Substitutions in a minibinder against 6,7-dimethyl-8-ribityllumazine synthase

The target is bacterial 6,7-dimethyl-8-ribityllumazine synthase, whose sequence here is: MSLLPTRISILAAEFNKSIIDTMISEAQKTAREAGITDIRVIKVAGCYEIPLIAELELSQSDTGIVVALGYIERGETLHGEVMGNVVHQALVQLQLKHRKPVGIGIIGPGATEEQAQARKVDYAQAAVRASLKNWSLLQGSQKKS
The starting binder, a 65-residue minibinder and the first parent, is: GVTEEEMERIFEEVADEARREFGVSEADYILLKGGAESYAMTFDPSPEEFRETVKLFFEMAHRLN

A model of the two together, with the target as the first chain:
Amino acid sequence: MSLLPTRISILAAEFNKSIIDTMISEAQKTAREAGITDIRVIKVAGCYEIPLIAELELSQSDTGIVVALGYIERGETLHGEVMGNVVHQALVQLQLKHRKPVGIGIIGPGATEEQAQARKVDYAQAAVRASLKNWSLLQGSQKKS
Amino acid sequence: GVTEEEMERIFEEVADEARREFGVSEADYILLKGGAESYAMTFDPSPEEFRETVKLFFEMAHRLN
Repeated sequence: MSLLPTRISILAAEFNKSIIDTMISEAQKTAREAGITDIRVIKVAGCYEIPLIAELELSQSDTGIVVALGYIERGETLHGEVMGNVVHQALVQLQLKHRKPVGIGIIGPGATEEQAQARKVDYAQAAVRASLKNWSLLQGSQKKS
Repeated sequence: GVTEEEMERIFEEVADEARREFGVSEADYILLKGGAESYAMTFDPSPEEFRETVKLFFEMAHRLN
């Protein structure tokens, strides 16, 4: 109980509704099974919109964890690779700025839809579980100072 | 891409370098290890790409402190 955040905010980039809705459901289920009762779901248009909303959520004292969910499809251009890299680095920076975990469950870039269908459950579960593990480690780190 | 064994080795080498150069808080280590694991899973980088990205992560943490 003391090793759990008050709220997990799930930020989901809505590309491929079938995949993303499954990821949201699995992230919610995983968070609830871990004992989190305050779970917020915020849908955004695409992965580029995630860092702004993550900053706003992380700035709230009750939000202990943000979980970012998305799918960047394999395309014929490098746009997906640029977006994936920019968003990932921004989320890592937000973790460090706020000293709060951001679980990253973004499939791709470079993933086909078939690969994304195969990965959607595992990525969502892993993002939540990793963030909760890191939250617990951070609380232990603070107590040892 | 990078293997799990290579990820662990490279991350720890870069973390040790960062500790010697400017120090690394336990909180930053925890958060950066999570970020590096996510990066590797997401991008399947080469060992060299992974090392360069992890170095940038530790430099980012230094600049924010």
Nobody has measured binding here; every structure and every effect described below is computed by a structure prediction model.

Problem: Two residues on the binder's helix 2 change together, with threonine in place of Ala27 and phenylalanine in place of Leu31. Does a larger side chain at each position help?

Solution: The mutant is predicted to be strongly deleterious, and the parent stays. In the parent, Leu31 packs against the target's Gln95, Leu96, Arg99, Pro101 and Leu138, and its backbone hydrogen-bonds to Gln95. Ala27 only grazes Arg99 and Leu138. The model finds no reliable pose for the mutant, so its new contacts are unknown. Phenylalanine may be too bulky for a space that leucine fills, though the pair was not separated.

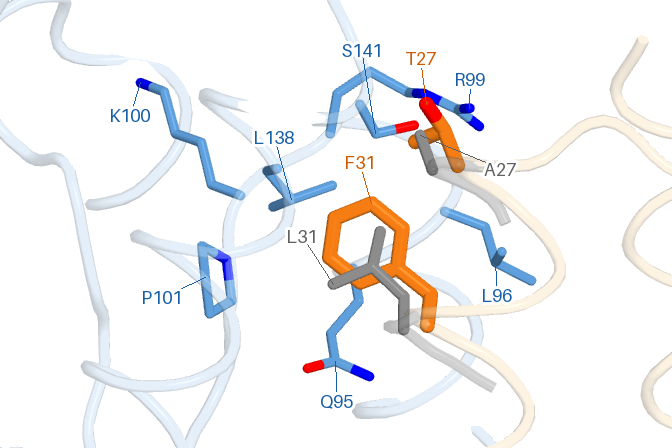
Phenylalanine in place of Leu31 and threonine in place of Ala27, with the old side chains gray, the new ones orange and the target's residues, including Gln95, Leu96, Arg99 and Leu138, blue. The close-ups each come from a single predicted structure, whose polar contacts are dashed; the text counts only contacts that most of the models share.

Problem: Further along helix 2, leucine comes in place of Ile30, phenylalanine in place of Thr42 and histidine in place of Phe43. What happens when the aromatic residue moves one position back?

Solution: This mutant underperforms the parent in silico by a wide margin and is dropped. The parent's Ile30 packs on the target's Asn134, Leu137 and Leu138, while Phe43 packs on Gly84, Asn85, His88 and Pro109. Thr42 has only marginal contact with the target. No trustworthy pose emerges for the mutant. One plausible cause is the large ring at position 42, where a small residue sat close to the target, but the three effects cannot be told apart.

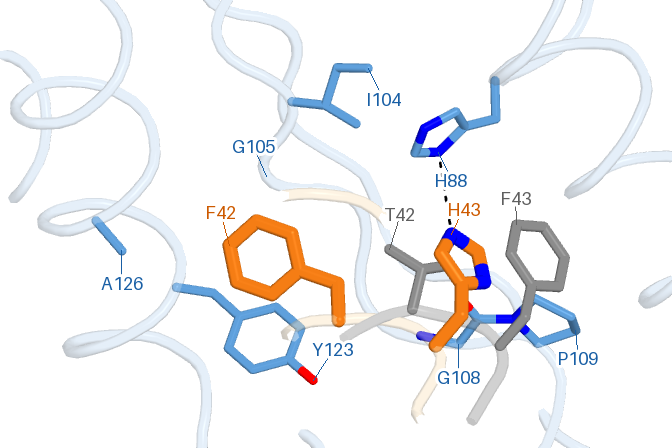
Histidine in place of Phe43 and phenylalanine in place of Thr42, near the target's His88, Gly108 and Pro109.

Problem: Now take tyrosine in place of Leu31 and leucine in place of Gly35, both on helix 2, with phenylalanine in place of Met60 on helix 3. Can the interface absorb three larger side chains?

Solution: The combination is expected to reduce affinity greatly, so the parent is unchanged. Leu31 has the broad contacts already described. Gly35 lies lightly against the target's His88, Val92 and Gln95, and Met60 packs on Val92, Gln93 and Leu96. The mutant's pose is too uncertain to read. Crowding is a reasonable inference, particularly at position 35, where glycine has no side chain at all.

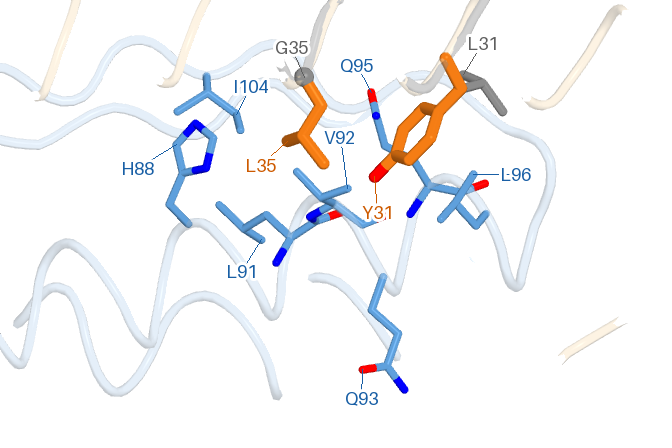
Tyrosine in place of Leu31 and leucine in place of Gly35, laid onto the earlier design's pose, near the target's Val92, Gln95 and Leu96.

Problem: Serine comes in place of Ala27 on helix 2, and asparagine in place of Phe57 on helix 3. Are two polar side chains a good exchange for two nonpolar ones?

Solution: The mutant is predicted to be deleterious, though not drastically, and the parent is kept. Both newcomers find partners: Ser27 hydrogen-bonds to the target's Arg99, and Asn57 hydrogen-bonds to Gln89 where Phe57 had packed on Val92. Elsewhere, however, Asp28 and Met60 lose their packing on Leu96, and Asn65 loses its hydrogen bond to Arg99. These losses probably outweigh the two new bonds.

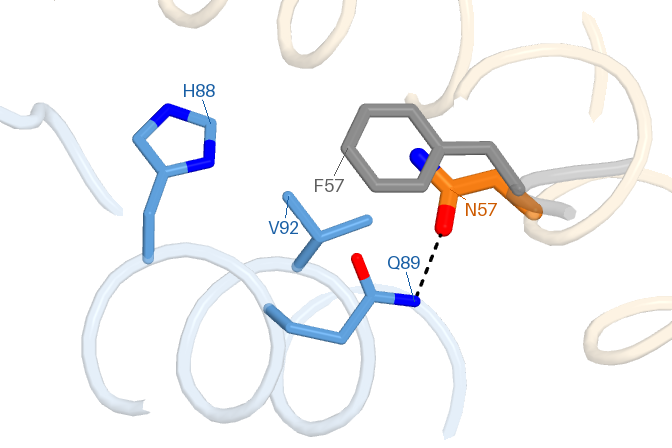
Asparagine in place of Phe57, near the target's His88, Gln89 and Val92.

Problem: Suppose methionine stands in place of Phe57 on helix 3, and leucine in place of Asn65 in the loop at the binder's end. Does a more flexible, more greasy pair serve better?

Solution: It is expected to reduce affinity severely, and the parent remains. Phe57 packs on the target's Val92, and Asn65 hydrogen-bonds to Arg99. With the mutant, the model commits to no binding pose. Leucine's side chain cannot form a hydrogen bond, which may matter beside a charged arginine, but methionine's share of the effect is unknown.

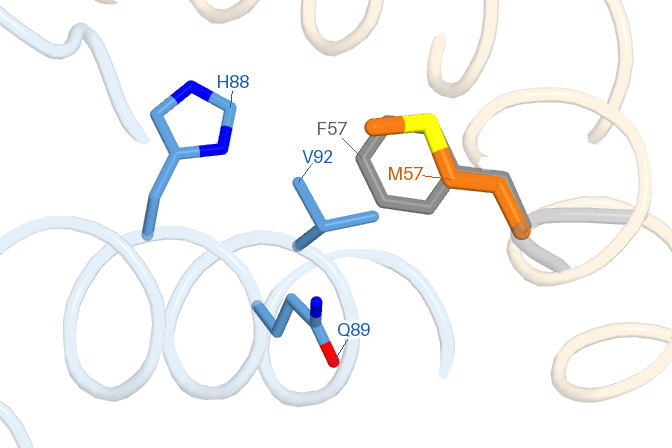
Methionine in place of Phe57, laid onto the earlier design's pose, near the target's His88, Gln89 and Val92.

Problem: Three substitutions fall on helix 2: lysine in place of Glu26, methionine in place of Leu32 and arginine in place of Ser38. What do two added positive charges do?

Solution: The mutant underperforms badly in silico and is not carried forward. In the parent, Glu26 packs on the target's Ser141 and Leu32 on Leu96, while Ser38 just brushes His88 and Ile104. The mutant yields no dependable pose. Arginine is far larger than serine and may not fit so close to the target, although either of the other changes could also contribute.

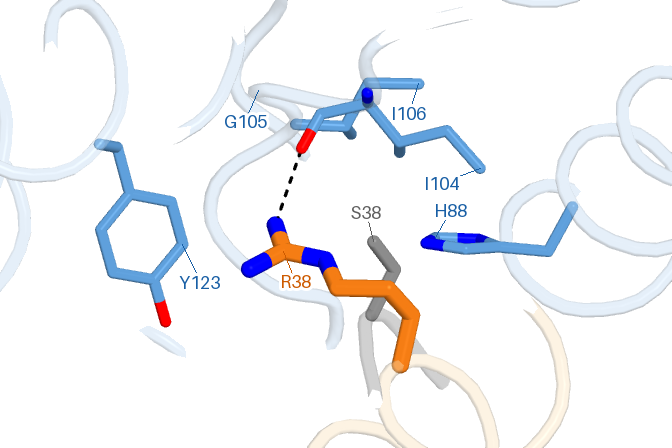
Arginine in place of Ser38, near the target's His88, Ile104 and Tyr123.

Problem: Arginine comes in place of Met41 on helix 2, and asparagine again in place of Phe57 on helix 3. How does asparagine fare with this different companion?

Solution: The pair is predicted to be strongly deleterious, and the parent stands. Met41 packs on the target's Tyr123 and Phe57 on Val92, but the model offers no believable arrangement for the replacements. Asparagine at position 57 also appeared in the milder setback with Ser27, so arginine is a suspect here. The contacts alone do not settle it.

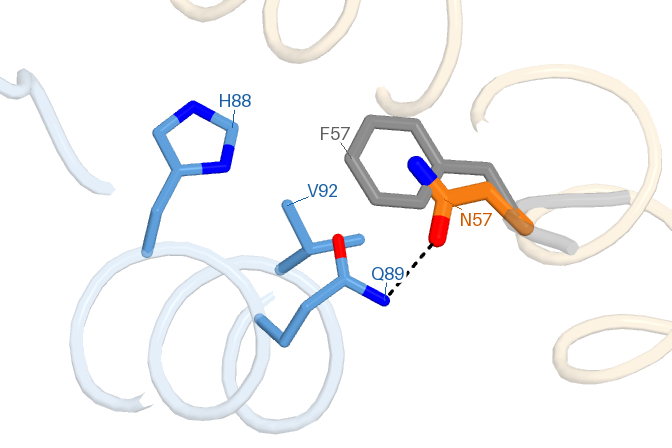
Asparagine in place of Phe57, near the target's His88, Gln89 and Val92.

Problem: Two neighbors on helix 2 change, with aspartate in place of Ile30 and alanine in place of Leu31. Can this stretch do without its large nonpolar side chains?

Solution: Apparently not: the mutant is expected to reduce affinity by a large amount, and the parent is retained. Ile30 sits on the target's Asn134, Leu137 and Leu138, and Leu31 covers Gln95, Leu96, Arg99, Pro101 and Leu138. The model loses confidence in the pose altogether. A likely reason is that a negative charge is poorly suited to a surface containing two leucines, with alanine's small size perhaps adding to the harm.

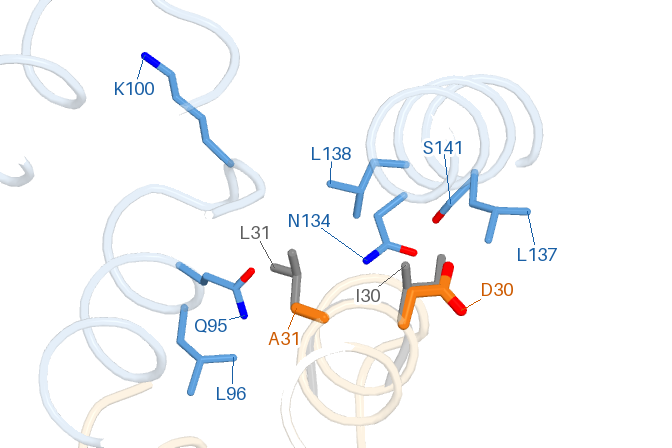
Alanine in place of Leu31 and aspartate in place of Ile30, laid onto the earlier design's pose, near the target's Leu96, Leu137 and Leu138.

Problem: Glutamate comes in place of Leu31 on helix 2, and isoleucine in place of Leu64 on helix 3. The target's Arg99 is near position 31, so might a negative charge pay off?

Solution: The mutant is predicted to be strongly deleterious, leaving the parent in place. Leu31 touches Arg99, but it also packs on nonpolar Leu96, Pro101 and Leu138. Leu64 packs on Leu96. No pose for the mutant can be trusted. Attraction to the arginine may not repay the cost of placing a charge among nonpolar residues, though the change at Leu64 clouds the comparison.

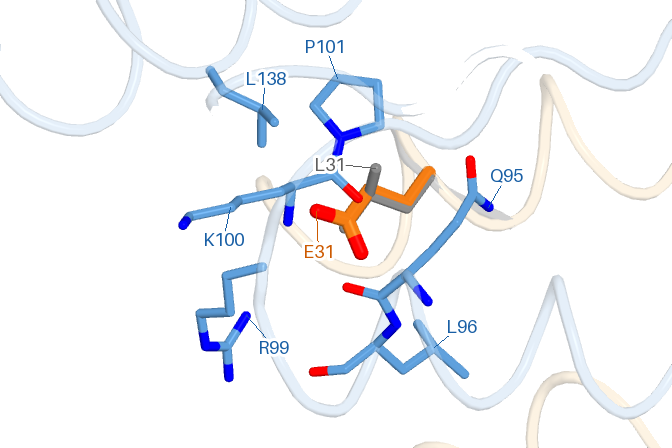
Glutamate in place of Leu31, laid onto the earlier design's pose, near the target's Leu96, Arg99 and Leu138.

Problem: Lysine comes in place of Glu26 and valine in place of Met41, both on helix 2, along with isoleucine in place of Phe57 on helix 3. Does this mix of charge reversal and trimming help?

Solution: It underperforms the parent in silico by a large margin and is set aside. The three parent residues pack on the target's Ser141, Tyr123 and Val92 respectively. The mutant has no well-defined pose to compare. Lysine at position 26 has now accompanied two large setbacks, so its reversed charge may be unwelcome, but it was never tried alone.

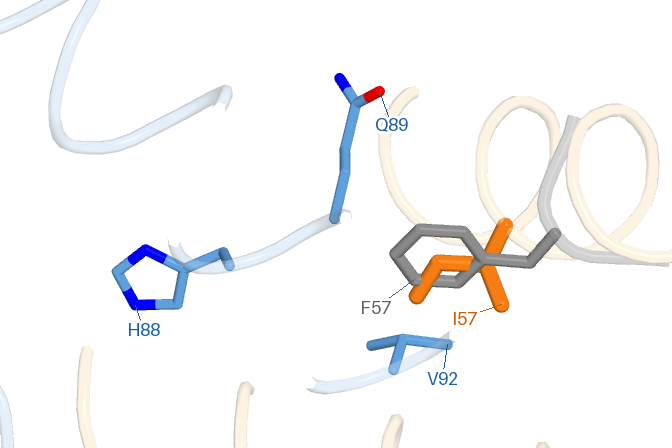
Isoleucine in place of Phe57, near the target's His88, Gln89 and Val92.

Problem: Consider valine in place of Leu32 and alanine in place of Gly35 on helix 2, with leucine in place of Phe57 on helix 3. All three are modest changes among nonpolar residues. Are they harmless?

Solution: Together they are expected to reduce affinity greatly, and the parent is unchanged. Leu32 packs on the target's Leu96, Phe57 packs on Val92, and Gly35 makes only light contact. The model cannot place the mutant with any assurance. Valine is smaller than leucine and may cover Leu96 less well, but the result cannot be pinned on one position.

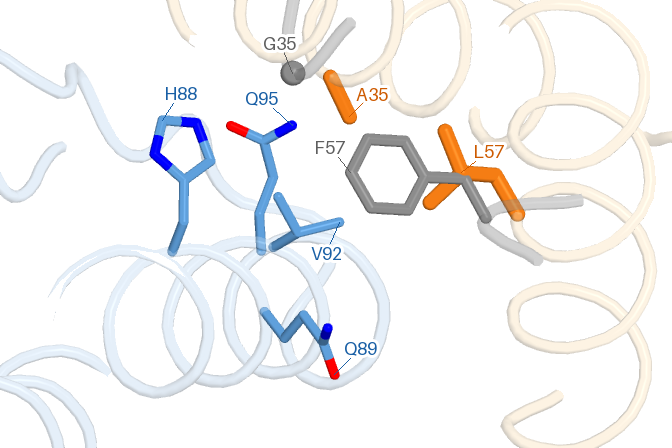
Leucine in place of Phe57 and alanine in place of Gly35, near the target's Val92 and Gln95.

Problem: Aspartate comes in place of Glu8 on helix 1, glycine in place of Asp44 in a loop and glutamine in place of Thr53 on helix 3. None of these parent residues steadily touches the target. Can such changes matter?

Solution: The mutant outperforms the parent in silico and becomes the new parent. The new residues make no steady contact with the target either, and Met41 even loses its packing on the target's Tyr123. The contacts therefore do not explain the gain. It may come from the binder's own fold, but that is a guess.

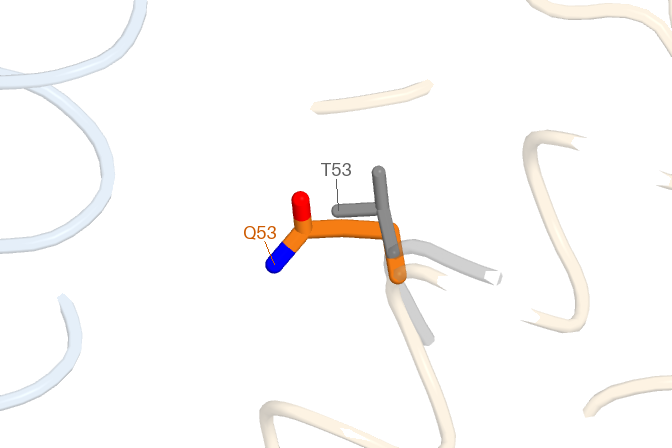
Glutamine in place of Thr53, with no target residue close enough to be drawn.

Problem: Against this new parent, tyrosine comes in place of Ser25, in the loop before helix 2, and lysine in place of Ile30 on that helix. Does position 30 accept a positive charge?

Solution: The mutant is predicted to be strongly deleterious, so the parent is kept. Ile30 packs on the target's Asn134, Leu137 and Leu138, and Ser25 barely reaches Arg99. No pose for the mutant is reliable. As with aspartate earlier, a charge facing leucines is a plausible fault, though the bulky tyrosine may share the blame.

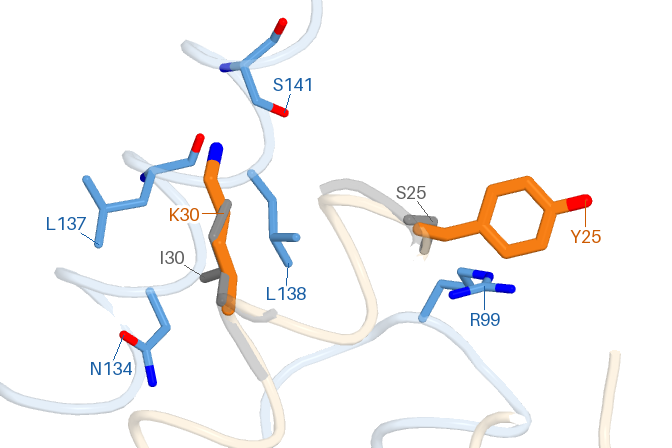
Lysine in place of Ile30 and tyrosine in place of Ser25, laid onto the earlier design's pose, near the target's Arg99, Leu137 and Leu138.

Problem: Glutamine comes in place of Met7 on helix 1, away from the target, and alanine returns in place of Gly35 on helix 2. Is alanine better received in this company?

Solution: This mutant is predicted to be beneficial and becomes the parent. Ala35 now packs on the target's Val92, where glycine made only slight contact. Meanwhile, the backbones of Leu31 and Tyr39 lose their hydrogen bonds to Gln95 and His88. Alanine's small nonpolar side chain probably suits valine, but Gln7, which does not touch the target, may also contribute.

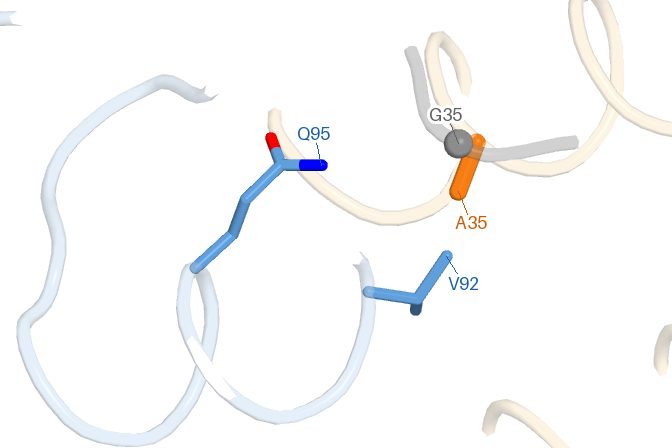
Alanine in place of Gly35, near the target's Val92 and Gln95.

Problem: Glutamate comes in place of Asp28 on helix 2, and tyrosine in place of Gln53 on helix 3. Will a longer acid, with its charge unchanged, do the same job?

Solution: The mutant is expected to reduce affinity severely and goes no further. Yet Glu28 keeps the salt bridge with the target's Arg99 and packs on it, giving up Asp28's packing on Leu96. Gln53, which hydrogen-bonds to Gln89 in the parent, gives way to a tyrosine that bonds to Asn85 and packs on Gln89. Ser25 also gains a hydrogen bond to Arg99. These contacts do not account for so large a drop.

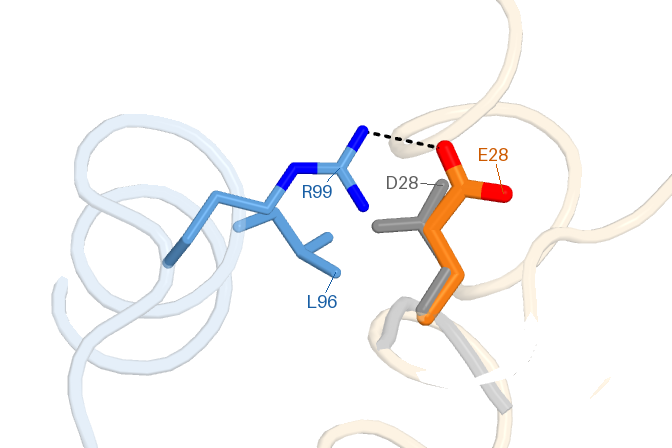
Glutamate in place of Asp28, near the target's Leu96 and Arg99.

Problem: Lysine comes in place of Met41 on helix 2, threonine in place of Ser46 in a loop, and asparagine once more in place of Phe57 on helix 3. What does asparagine do here?

Solution: The mutant is predicted to be neutral, and the parent is retained. Lys41 forms a salt bridge with the target's Asp122 and packs on Tyr123, where Met41 had no steady contact. Asn57 trades packing on Val92 for a hydrogen bond to Gln89, and position 46 stays clear of the target. The opposite charges of Lys41 and Asp122 may offset a cost elsewhere, but the balance is not resolved.

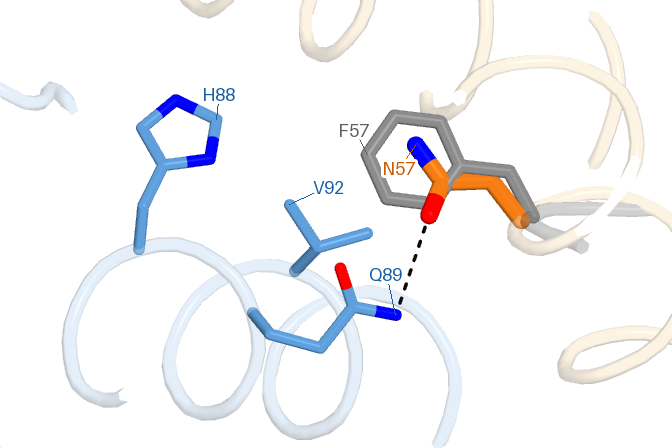
Asparagine in place of Phe57, near the target's His88, Gln89 and Val92.

Problem: Helix 2 takes leucine in place of Ala27, methionine in place of Leu31 and alanine in place of Leu32. Can nonpolar bulk be moved around within this face?

Solution: The rearrangement is predicted to be strongly deleterious, and the parent stays. Leu27 gains packing on the target's Arg99 and Gln142. Met31 regains the backbone hydrogen bond to Gln95 but no longer packs on Leu96 or Arg99. Ala32 hardly meets Leu96, and Met60 loses Val92, while Thr42 gains packing on His88. Weaker coverage of Leu96 by smaller or reshaped side chains is a likely contributor.

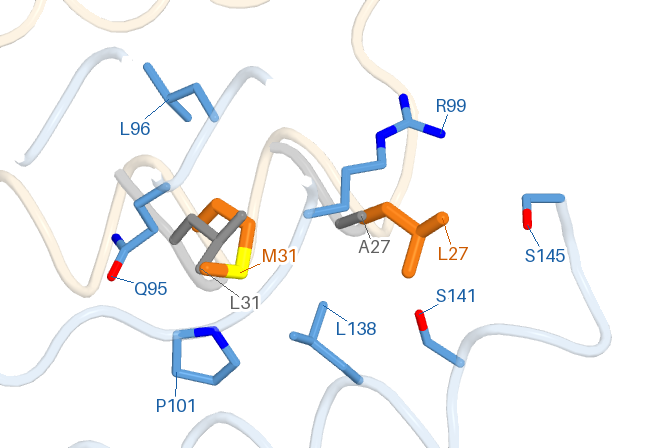
Methionine in place of Leu31 and leucine in place of Ala27, near the target's Gln95, Leu96, Arg99 and Leu138.

Problem: Serine comes in place of Asp28 and glutamate in place of Ile30 on helix 2, with tyrosine in place of Phe57 on helix 3. What follows when one charge is removed and another appears two positions away?

Solution: The mutant underperforms greatly in silico, and the parent is unchanged. Ser28 has no salt bridge with the target's Arg99 and only slight contact with it and Leu96. Glu30 still packs on Leu137 but not on Leu138, while Tyr57 keeps its packing on Val92. The misplaced charge pattern is a reasonable explanation, with the shares of positions 28 and 30 unresolved.

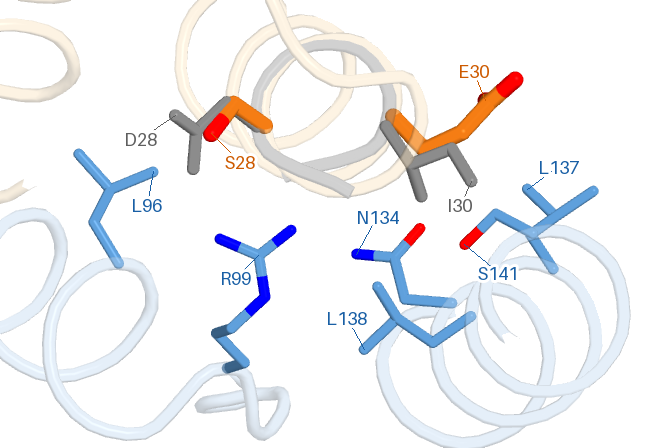
Glutamate in place of Ile30 and serine in place of Asp28, near the target's Leu96, Arg99, Leu137 and Leu138.

The best design overall is therefore the mutant that brought in Gln7 and Ala35, built on the one with Asp8, Gly44 and Gln53. It is predicted to be far better than the starting binder, with a confident modelled interface. Its sequence is: GVTEEEQDRIFEEVADEARREFGVSEADYILLKGAAESYAMTFGPSPEEFREQVKLFFEMAHRLN

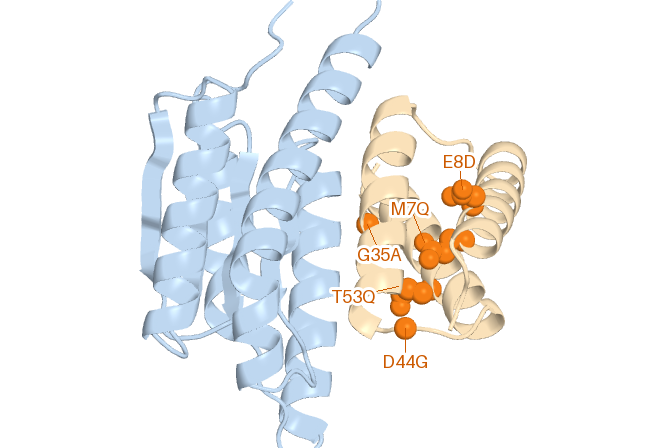
The whole final complex, with the target pale blue, the binder pale orange and the side chains that differ from the start shown as orange spheres.

What does this target want from a binder? The predictions favor a nonpolar face on helix 2. Leu31 and Leu32 cover the target's Leu96, and Ile30 lies against Leu137 and Leu138. Every mutant that altered any of these three fared far worse, whether the newcomer was charged, smaller, larger or merely a different nonpolar residue, though always with companion changes. Beside them, an aspartate at position 28 pairs with Arg99; both serine and glutamate there accompanied large losses, so charge alone may not be enough.

Position 35 appears to want something small: alanine came with a gain in one combination and a loss in another, while leucine came only with a loss. Phe43, packed around His88 and Pro109, is best left alone on the limited evidence of one mutant. On helix 3, a nonpolar residue facing Val92 is a sound default at position 57. Asparagine there ranged from neutral to strongly harmful depending on its companions, and no replacement gave a gain. Asn65, which bonds to Arg99, is also worth keeping.

The predictions advise against charges at positions 30 and 31, lysine at position 26 and added bulk at positions 27 and 38, with the caution that none was tested alone. Finally, both gains included substitutions away from the target, so residues outside the interface deserve attention too, even when the contacts cannot say why.